The starting design is a minibinder of 83 residues, set against a YbjN domain-containing protein from an Actinomycetota bacterium.

Target sequence: MSDGAALVQVWLDGIGVDAERLGPVDWSIRVPSAKRGIVAVAAHAGERTLEMRAFFMRGPDRAHQDVYLRALRKNLDMRHWRFAADDAGDLWMVAEAETAVLGADGLDGLLGLLSTYVDESFEGILRLGFEVPDGQGVGPPPGATNYASFDPRQRASS

Starting binder sequence: RKVYGIDFDDEEDRKEFKEILEEMVGEVSDELVEKIIEKIHKHSGEKIVQVVIPKSEFPNSSGGRFLFLFVDPKLKTLVVKVQ

Here is the predicted structure of the unmutated complex.
């Protein structure tokens, strides 16, 4: 276990956040957001950095340019966190911090900032990009191949 | 022990969930399926359940480090994202 990872674990324990250790240098951290609900953050401790990423919202059904421009404009005003789009056009929030200067209070502050930025951005972007939003922005993206419906009572087709 | 319409004490429901998961991410062990079910159950009070798994536990994966699984009980959907 790297010295950075050991420190991260001590800090997570100290702030009492709902975190799960996934491996020697990896965690899942559950951050509450008033507007979106629980946000799962995947965290990875490298040699000198803690890298964090959280799913924000699936790619919009409409107003694509306006949605991505709003996210880019929000990036100008945010500290440490930024919106990013993946290959499917889904929106993520990402951050990196140096472990040497972070500490428990710093980590707690980063997680609080994520909650604040999600709360500030979620509803506006959701209404802009979706005509009938599902309320969490997580449903299948257009053209997604990593999506399945499940219904245990559908054992046979008609 | 029902969560999101899946009865985890029902062998048929467990088999169906495993098959759905395998269609999306490739072959998974029964141990991993149980681990995922336990995480879903742990967080079953949430509007959307989000489970993060290190990608090293999934043999058929491209790029990235983590798999995010999102379970929406109202839509009865499972979404998988790689990051």
């Amino acid at each position: 276990m790297s010295d950075g990872a050991a420190l991260v674990q001590v800090w997570l324990d100290g702030i009492g956040v709902d975190a799960e250790r996934l491996g020697p240098v990896d965690w899942s951290i559950r951050v509450p957001s008033a507007k979106r609900g629980i946000v799962a953050v995947a965290a990875h401790a490298g040699e000198r950095t803690l890298e964090m990423r959280a799913f924000f919202m699936r790619g919009p059904d409409r107003a694509h340019q306006d949605v991505y421009l709003r996210a880019l404009r929000k990036n100008l005003d945010m500290r440490h966190w930024r919106f990013a789009a993946d290959d499917a056009g889904d929106l993520w929030m990402v951050a990196e911090a140096e472990t040497a200067v972070l500490g428990a209070d710093g980590l707690d502050g980063l997680l609080g900032l994520l909650s604040t930025y999600v709360d500030e951005s979620f509803e506006g972007i959701l209404r802009l990009g979706f005509e009938v939003p599902d309320g969490q922005g997580v449903g299948p993206p257009p053209g997604a191949t990593n999506y399945a419906s499940f219904d245990p009572r559908q054992r046979a087709s008609s | 022990r029902k969560v999101y319409g899946i009865d985890f004490d029902d062998e048929e429901d467990r088999k169906e969930f495993k098959e759905i998961l395998e269609e999306m991410v490739g072959e998974v062990s029964d141990e991993l399926v149980e681990k995922i079910i336990e995480k879903i159950h742990k967080h079953s009070g949430e509007k959307i359940v989000q489970v993060v798994i290190p990608k090293s536990e999934f043999p058929n994966s491209s790029g990235g480090r983590f798999l995010f699984l999102f379970v929406d009980p109202k839509l009865k959907t499972l979404v998988v994202k790689v990051q």

The binder lays its strands against those of the target. Binder residues Val52, Pro54, Phe66, Phe68 and Phe70 cover a surface that includes the target's Leu22, Ala42, Phe55 and Trp92. Around this patch, the binder's Asp13 and Glu16 pair with target Arg155, its Lys39 with Glu20, its Glu46 with Arg30, and its Lys81 with Asp86 and Asp90.

Each round makes one mutation in the running best, which at first is the starting design. All structures and outcomes here come from computational prediction rather than measurement, so real binding may differ.

## Round 1: Val52→Pro

Val52, in the binder's second strand, rests on target Leu22 and Ser28. Replacing it with proline leaves the ranking about the same, and the running best stands. Proline keeps Ser28 and trades Leu22 for target Ala40 and Ala42. Binder His43 gains a hydrogen bond to target Arg30, but binder Gln50 loses one to the backbone of target Ile38, and binder Arg65 approaches the like-charged target Arg53. Gains and losses may roughly cancel.

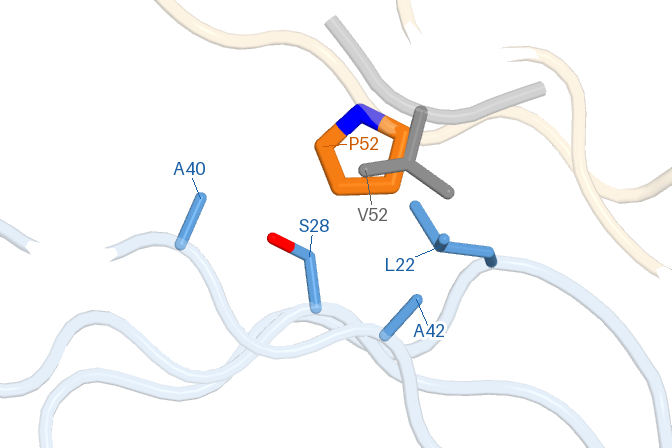
Val52→Pro near target Leu22, Ser28, Ala40 and Ala42, with the old side chain gray, the new one orange and target residues blue. Only one of the repeated predictions is pictured each time, with dashes for its possible hydrogen bonds; only those that persist from model to model count as bonds in the text.

## Round 2: Gln50→Glu

In the same strand, Gln50 hydrogen-bonds to target Arg30 through its backbone, and also to the backbones of target Ile38 and Ala40. Glutamate here is predicted to diminish binding sharply, so glutamine stays. No reliable pose emerges. Glutamate cannot donate hydrogen bonds as an amide does, which may matter in this design's arrangement.

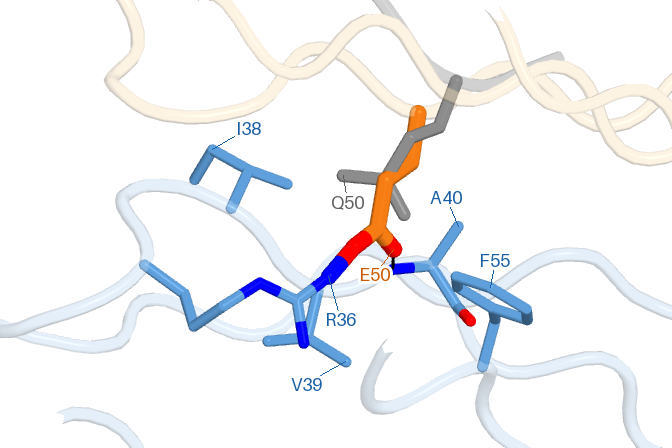
Gln50→Glu beside target Arg36, Ile38, Val39, Ala40 and Phe55.

## Round 3: Phe66→Gly

Phe66, in the binder's third strand, lies against target Leu22, Asp26, Ala42 and His44. The glycine variant ranks far lower and is dropped. Glycine makes no lasting contact, the binder shifts, and its Gln83 loses a backbone hydrogen bond to target Arg53. Removing the ring probably leaves a gap in the interface.

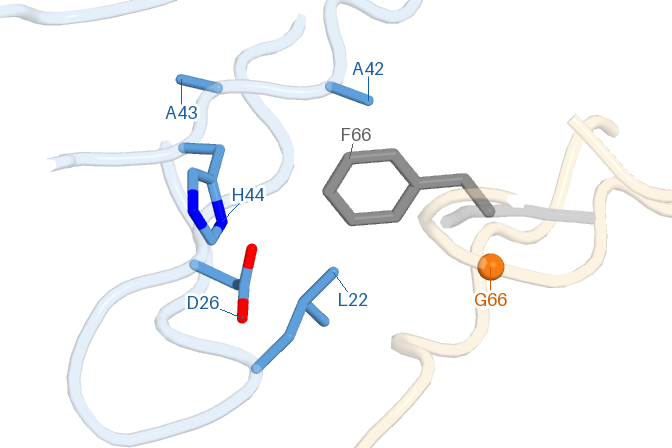
Phe66→Gly among target Leu22, Asp26, Ala42 and His44.

## Round 4: Leu78→Arg

Leu78, in the binder's fourth strand, touches target Phe150. With arginine in its place, the design is predicted to bind worse and is set aside. The pose moves, and the new side chain lies near target Arg58. Repulsion between these positive charges may add to the cost of losing a hydrophobic strand residue.

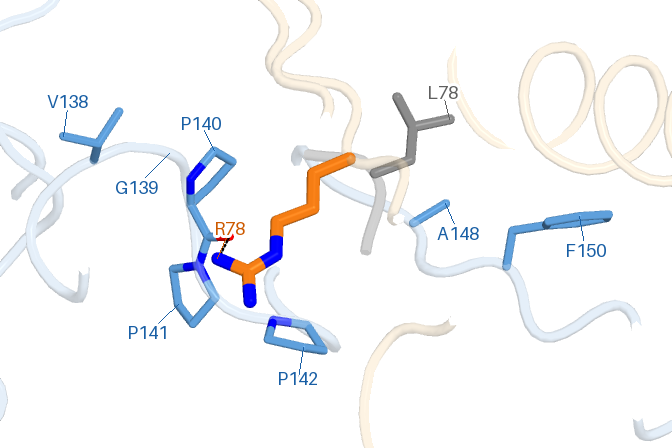
Leu78→Arg near target Val138, Pro140, Ala148 and Phe150.

## Round 5: Thr77→Ser

The neighbouring binder residue, Thr77, only grazes target Ser149 and Phe150. Serine ranks far lower and is not kept. It brushes target Pro140, Tyr147, Ala148 and Phe150 in a shifted pose, where binder Phe66 leaves target His44 and binder Gln83 loses its bond to target Arg53. Threonine's branched side chain favors strands, so it may help by holding the binder's shape.

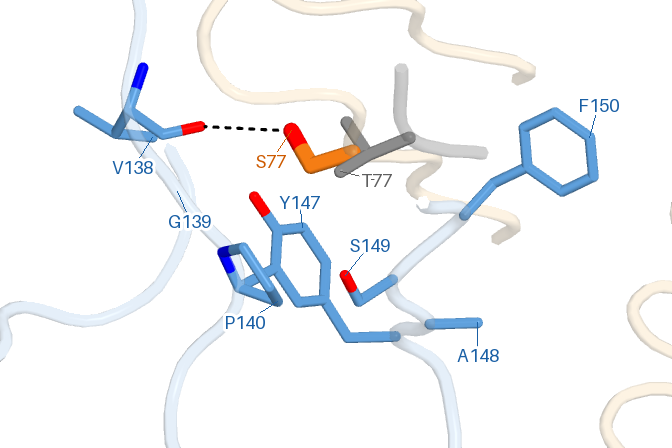
Thr77→Ser near target Pro140, Tyr147, Ala148, Ser149 and Phe150.

## Round 6: Glu46→Tyr

From a binder loop, Glu46 forms a salt bridge with target Arg30 and leans on target Ile38. Tyrosine is predicted to diminish binding greatly, and glutamate is retained. The variant cannot be placed with confidence. A bulky, neutral ring is presumably a poor substitute for the arginine's charge partner.

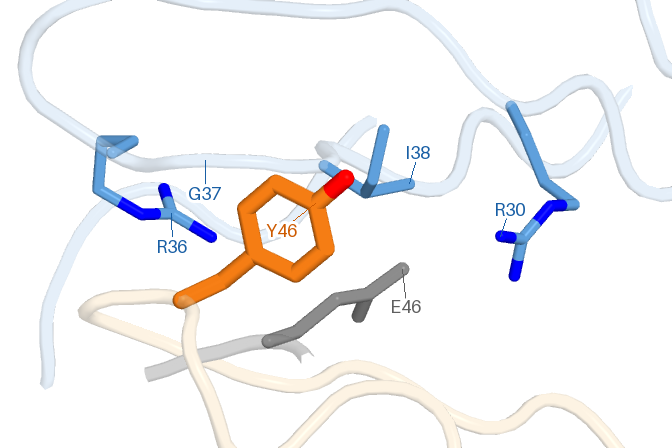
Glu46→Tyr beside target Arg30, Arg36 and Ile38.

## Round 7: Pro54→Ser

Pro54, in the binder's second strand, sits against target Leu22. Changing it to serine is predicted to boost binding, and this design becomes the running best. Serine keeps Leu22 while also touching and hydrogen-bonding to target Asp26, and binder Gln83 now rests on target Arg53. A small polar residue seems to suit this spot, offering the aspartate a hydrogen-bond donor that proline lacks.

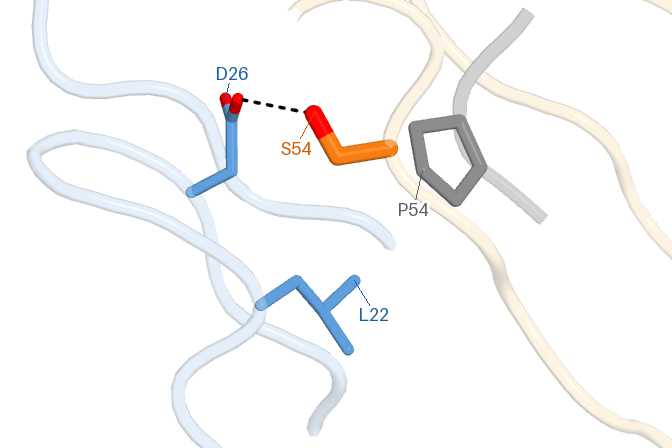
Pro54→Ser next to target Leu22 and Asp26.

## Round 8: His43→Tyr

In the running best, His43 of the binder's second helix lies against target Arg30 and hydrogen-bonds to it. The tyrosine variant ranks far lower, so histidine remains. No dependable pose is found. The longer tyrosine may be unable to reproduce histidine's fit against the arginine.

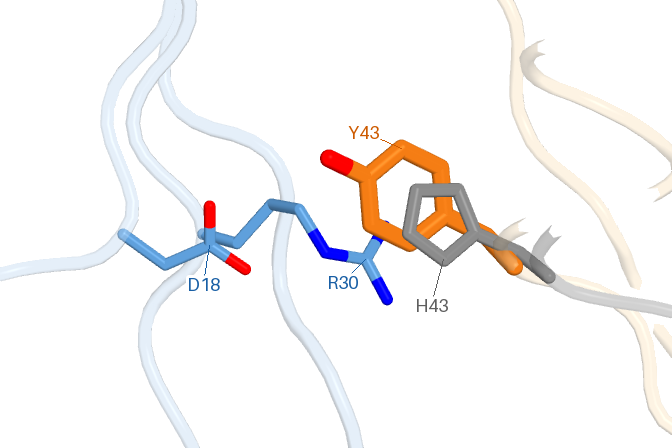
His43→Tyr near target Asp18 and Arg30, with the variant laid onto the earlier design's pose.

## Round 9: Gln83→Leu

The binder's terminal residue, Gln83, contacts target Arg53 and Trp92, and its backbone hydrogen-bonds to the arginine. With leucine, the design is predicted to bind much worse and is discarded. Its placement is uncertain. Leucine could in principle keep the backbone bond, so the cost may lie in putting a branched, nonpolar side chain at a partly charged site.

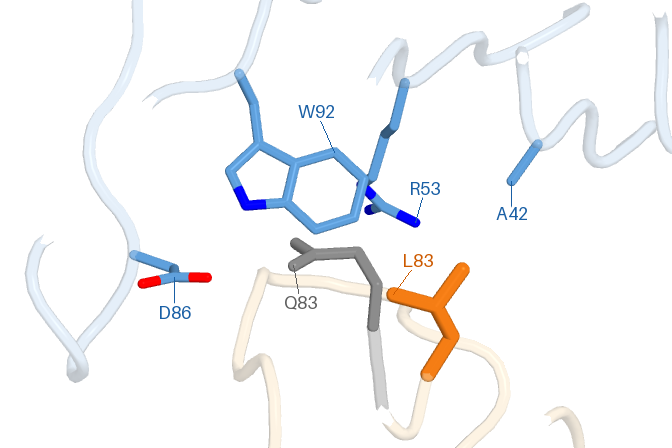
Gln83→Leu among target Ala42, Arg53, Asp86 and Trp92.

## Round 10: Val52→Pro

Binder Val52, still on target Leu22 and Ser28, is again changed to proline, now alongside Ser54. This time the variant ranks far lower, and valine stays. Proline touches target Ser28 and Ala40, and binder Gln50 again loses its bond to target Ile38. Binder Phe70 and Lys81 reach target Pro140, and binder Val80 gains a backbone hydrogen bond to target Asn146. The contacts do not clearly explain the difference from round 1, but tolerance for proline appears to depend on the residue at 54.

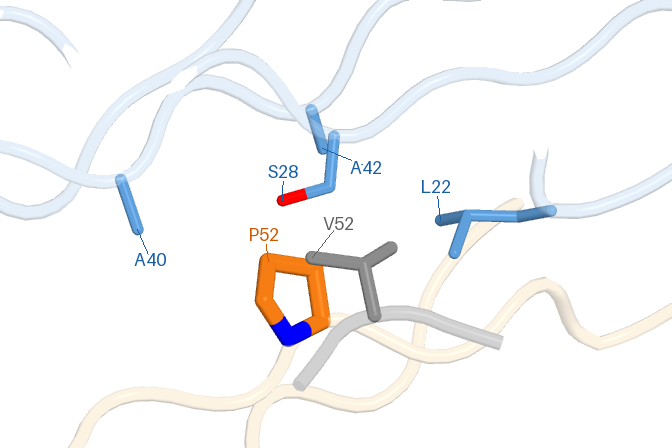
Val52→Pro near target Leu22, Ser28, Ala40 and Ala42.

## Round 11: Thr77→Ser

Binder Thr77 now lightly touches target Tyr147 and Phe150. Serine is predicted to diminish binding, though less severely than before, and is not adopted. It skims target residues Tyr147 to Phe150 as the pose shifts. Binder Gln50 gains a hydrogen bond to the backbone of target Ala40, while binder Lys81 packs less against target Asp90. An indirect effect on the binder's strand again seems plausible.

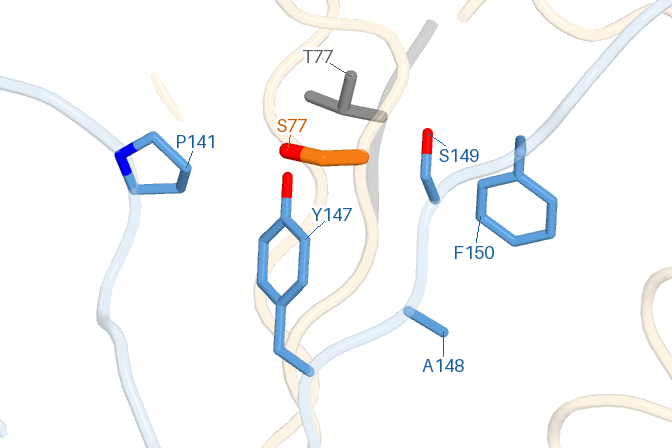
Thr77→Ser near target Tyr147, Ala148, Ser149 and Phe150, with the old binder laid onto the new pose.

## Round 12: Asp13→Glu

Asp13, in the binder's first helix, forms a salt bridge with target Arg155. Glutamate ranks far lower, leaving the running best unchanged. The prediction settles on no trustworthy pose. Since the charge is preserved, the extra length may be responsible, although the contacts cannot account for so large a drop.

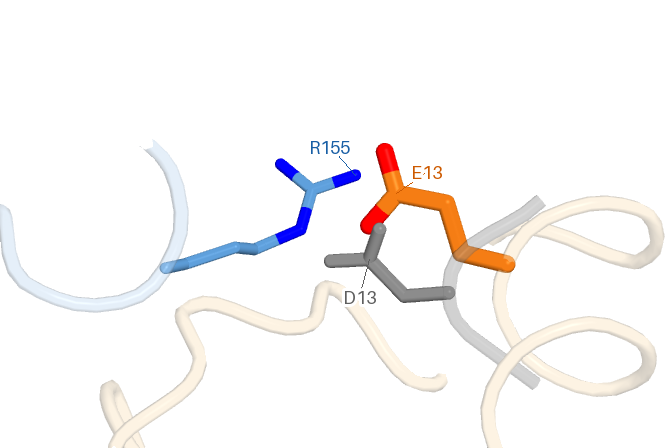
Asp13→Glu beside target Arg155, with the variant laid onto the earlier design's pose.

## Round 13: Ser54→Gln

Binder Ser54 touches target Leu22 and hydrogen-bonds to target Asp26. The glutamine variant is predicted to bind much worse, so serine is kept. Glutamine preserves these interactions, and binder Gln50 gains a bond to the backbone of target Ala40, but the pose shifts. The longer side chain may reach the aspartate only by displacing the binder.

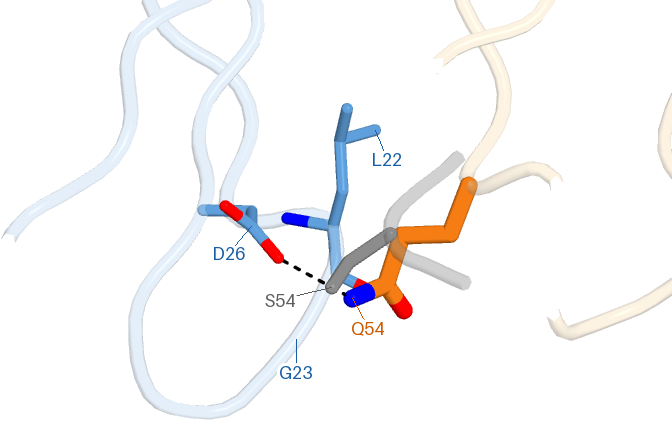
Ser54→Gln next to target Leu22, Gly23 and Asp26.

## Round 14: Gln50→Glu

With Ser54 present, binder Gln50 hydrogen-bonds to the backbone of target Ile38 and rests on target Ala40. Glutamate now ranks higher, and the running best carries both Glu50 and Ser54 forward. In a shifted pose, Glu50 forms a salt bridge with target Arg36 and a hydrogen bond to the Ala40 backbone. Binder Phe70 gains target Tyr147, while binder Phe66 leaves target Leu22. Only position 54 distinguishes this variant from that of round 2, so serine may permit an arrangement in which the acid finds a partner.

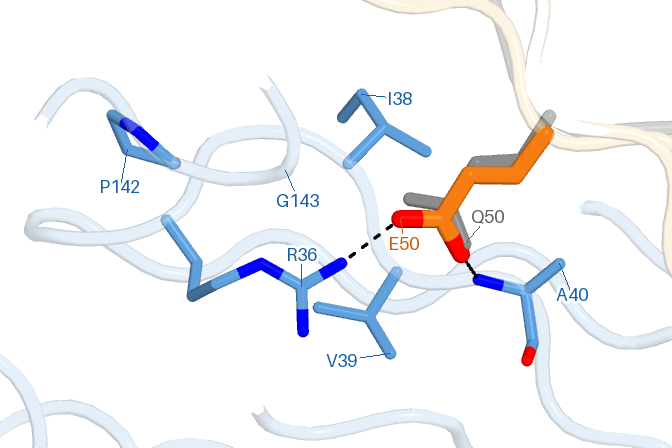
Gln50→Glu beside target Arg36, Ile38, Val39 and Ala40.

## Round 15: Phe66→Leu

Binder Phe66 now covers target Asp26, Ala42 and His44. Predicted binding is greatly diminished with leucine, which is not retained. No convincing pose results. Taken with the glycine variant, this suggests that the site favors a broad, flat ring, and that hydrophobicity alone is not enough.

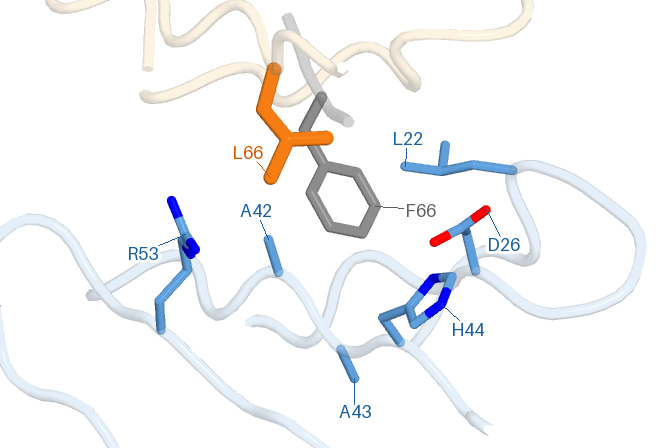
Phe66→Leu among target Leu22, Asp26, Ala42, His44 and Arg53.

## Round 16: Ile48→Val

Ile48, in a binder loop, lies against target Tyr147. The valine variant ranks far lower, and isoleucine stays. Valine still touches the tyrosine, but the pose moves, and the binder's Arg1, Val3 and Ser56 lose target Asp90, Phe150 and Asp26, respectively. Isoleucine's extra carbon may help seat the binder so that these distant contacts can form.

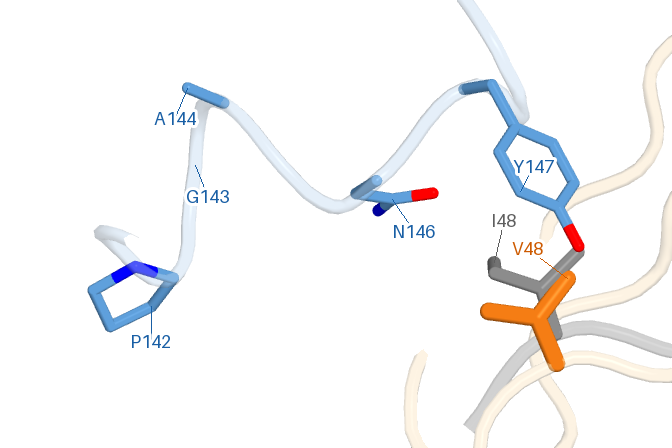
Ile48→Val near target Pro142, Ala144, Asn146 and Tyr147.

## Round 17: Leu78→Asn

In the current pose, binder Leu78 has no persistent contact with the target. With asparagine, the design is predicted to bind far worse and is set aside. Asparagine makes no lasting contact either, yet the pose shifts. Interface contacts do not explain this result. Since arginine also ranks lower here, leucine may support the binder's own fold.

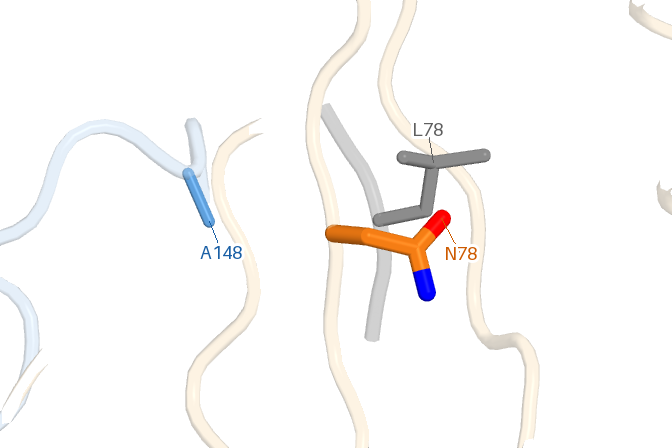
Leu78→Asn near target Ala148.

## The final design

The best design overall is that of round 14, which carries Pro54→Ser and Gln50→Glu. It ranks far higher than the starting design, and its interface is predicted with confidence.

Final binder sequence: RKVYGIDFDDEEDRKEFKEILEEMVGEVSDELVEKIIEKIHKHSGEKIVEVVISKSEFPNSSGGRFLFLFVDPKLKTLVVKVQ

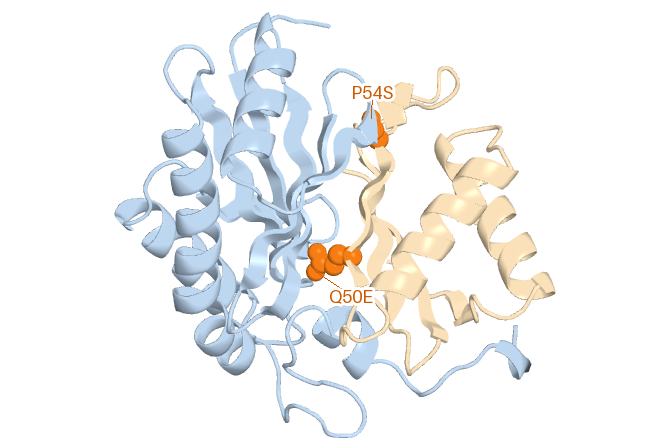
The final complex, with the target pale blue, the binder pale orange and the side chains that differ from the start as orange spheres.

## What the target favors

The predictions favor a hydrophobic centre ringed by closely fitted polar groups. At the centre, binder position 66 calls for phenylalanine over target Ala42 and His44, supported by Val52 on target Leu22 and Ile48 on target Tyr147. Binder Phe68 and Phe70 cover target Trp92 and Phe55, and binder Lys81 pairs with target Asp86 and Asp90, though these three positions are untested.

Around the rim, the predictions favor a small hydrogen-bond donor at binder position 54 for target Asp26 and, with that serine present, glutamate at 50 for target Arg36. They also favor the binder's His43 and Glu46 at target Arg30, its Asp13 at target Arg155, and its Gln83 beside target Arg53 and Trp92.

Changes to avoid in the binder, by the same predictions, are smaller side chains at 48 and 66, longer ones at 13 and 54, tyrosine at 43 or 46, leucine at 83, and proline at 52 alongside Ser54. Thr77 and Leu78 appear worth keeping despite making little or no contact. Because the same mutation can rank differently once a nearby residue changes, each preference is best trusted in the design where it is computed.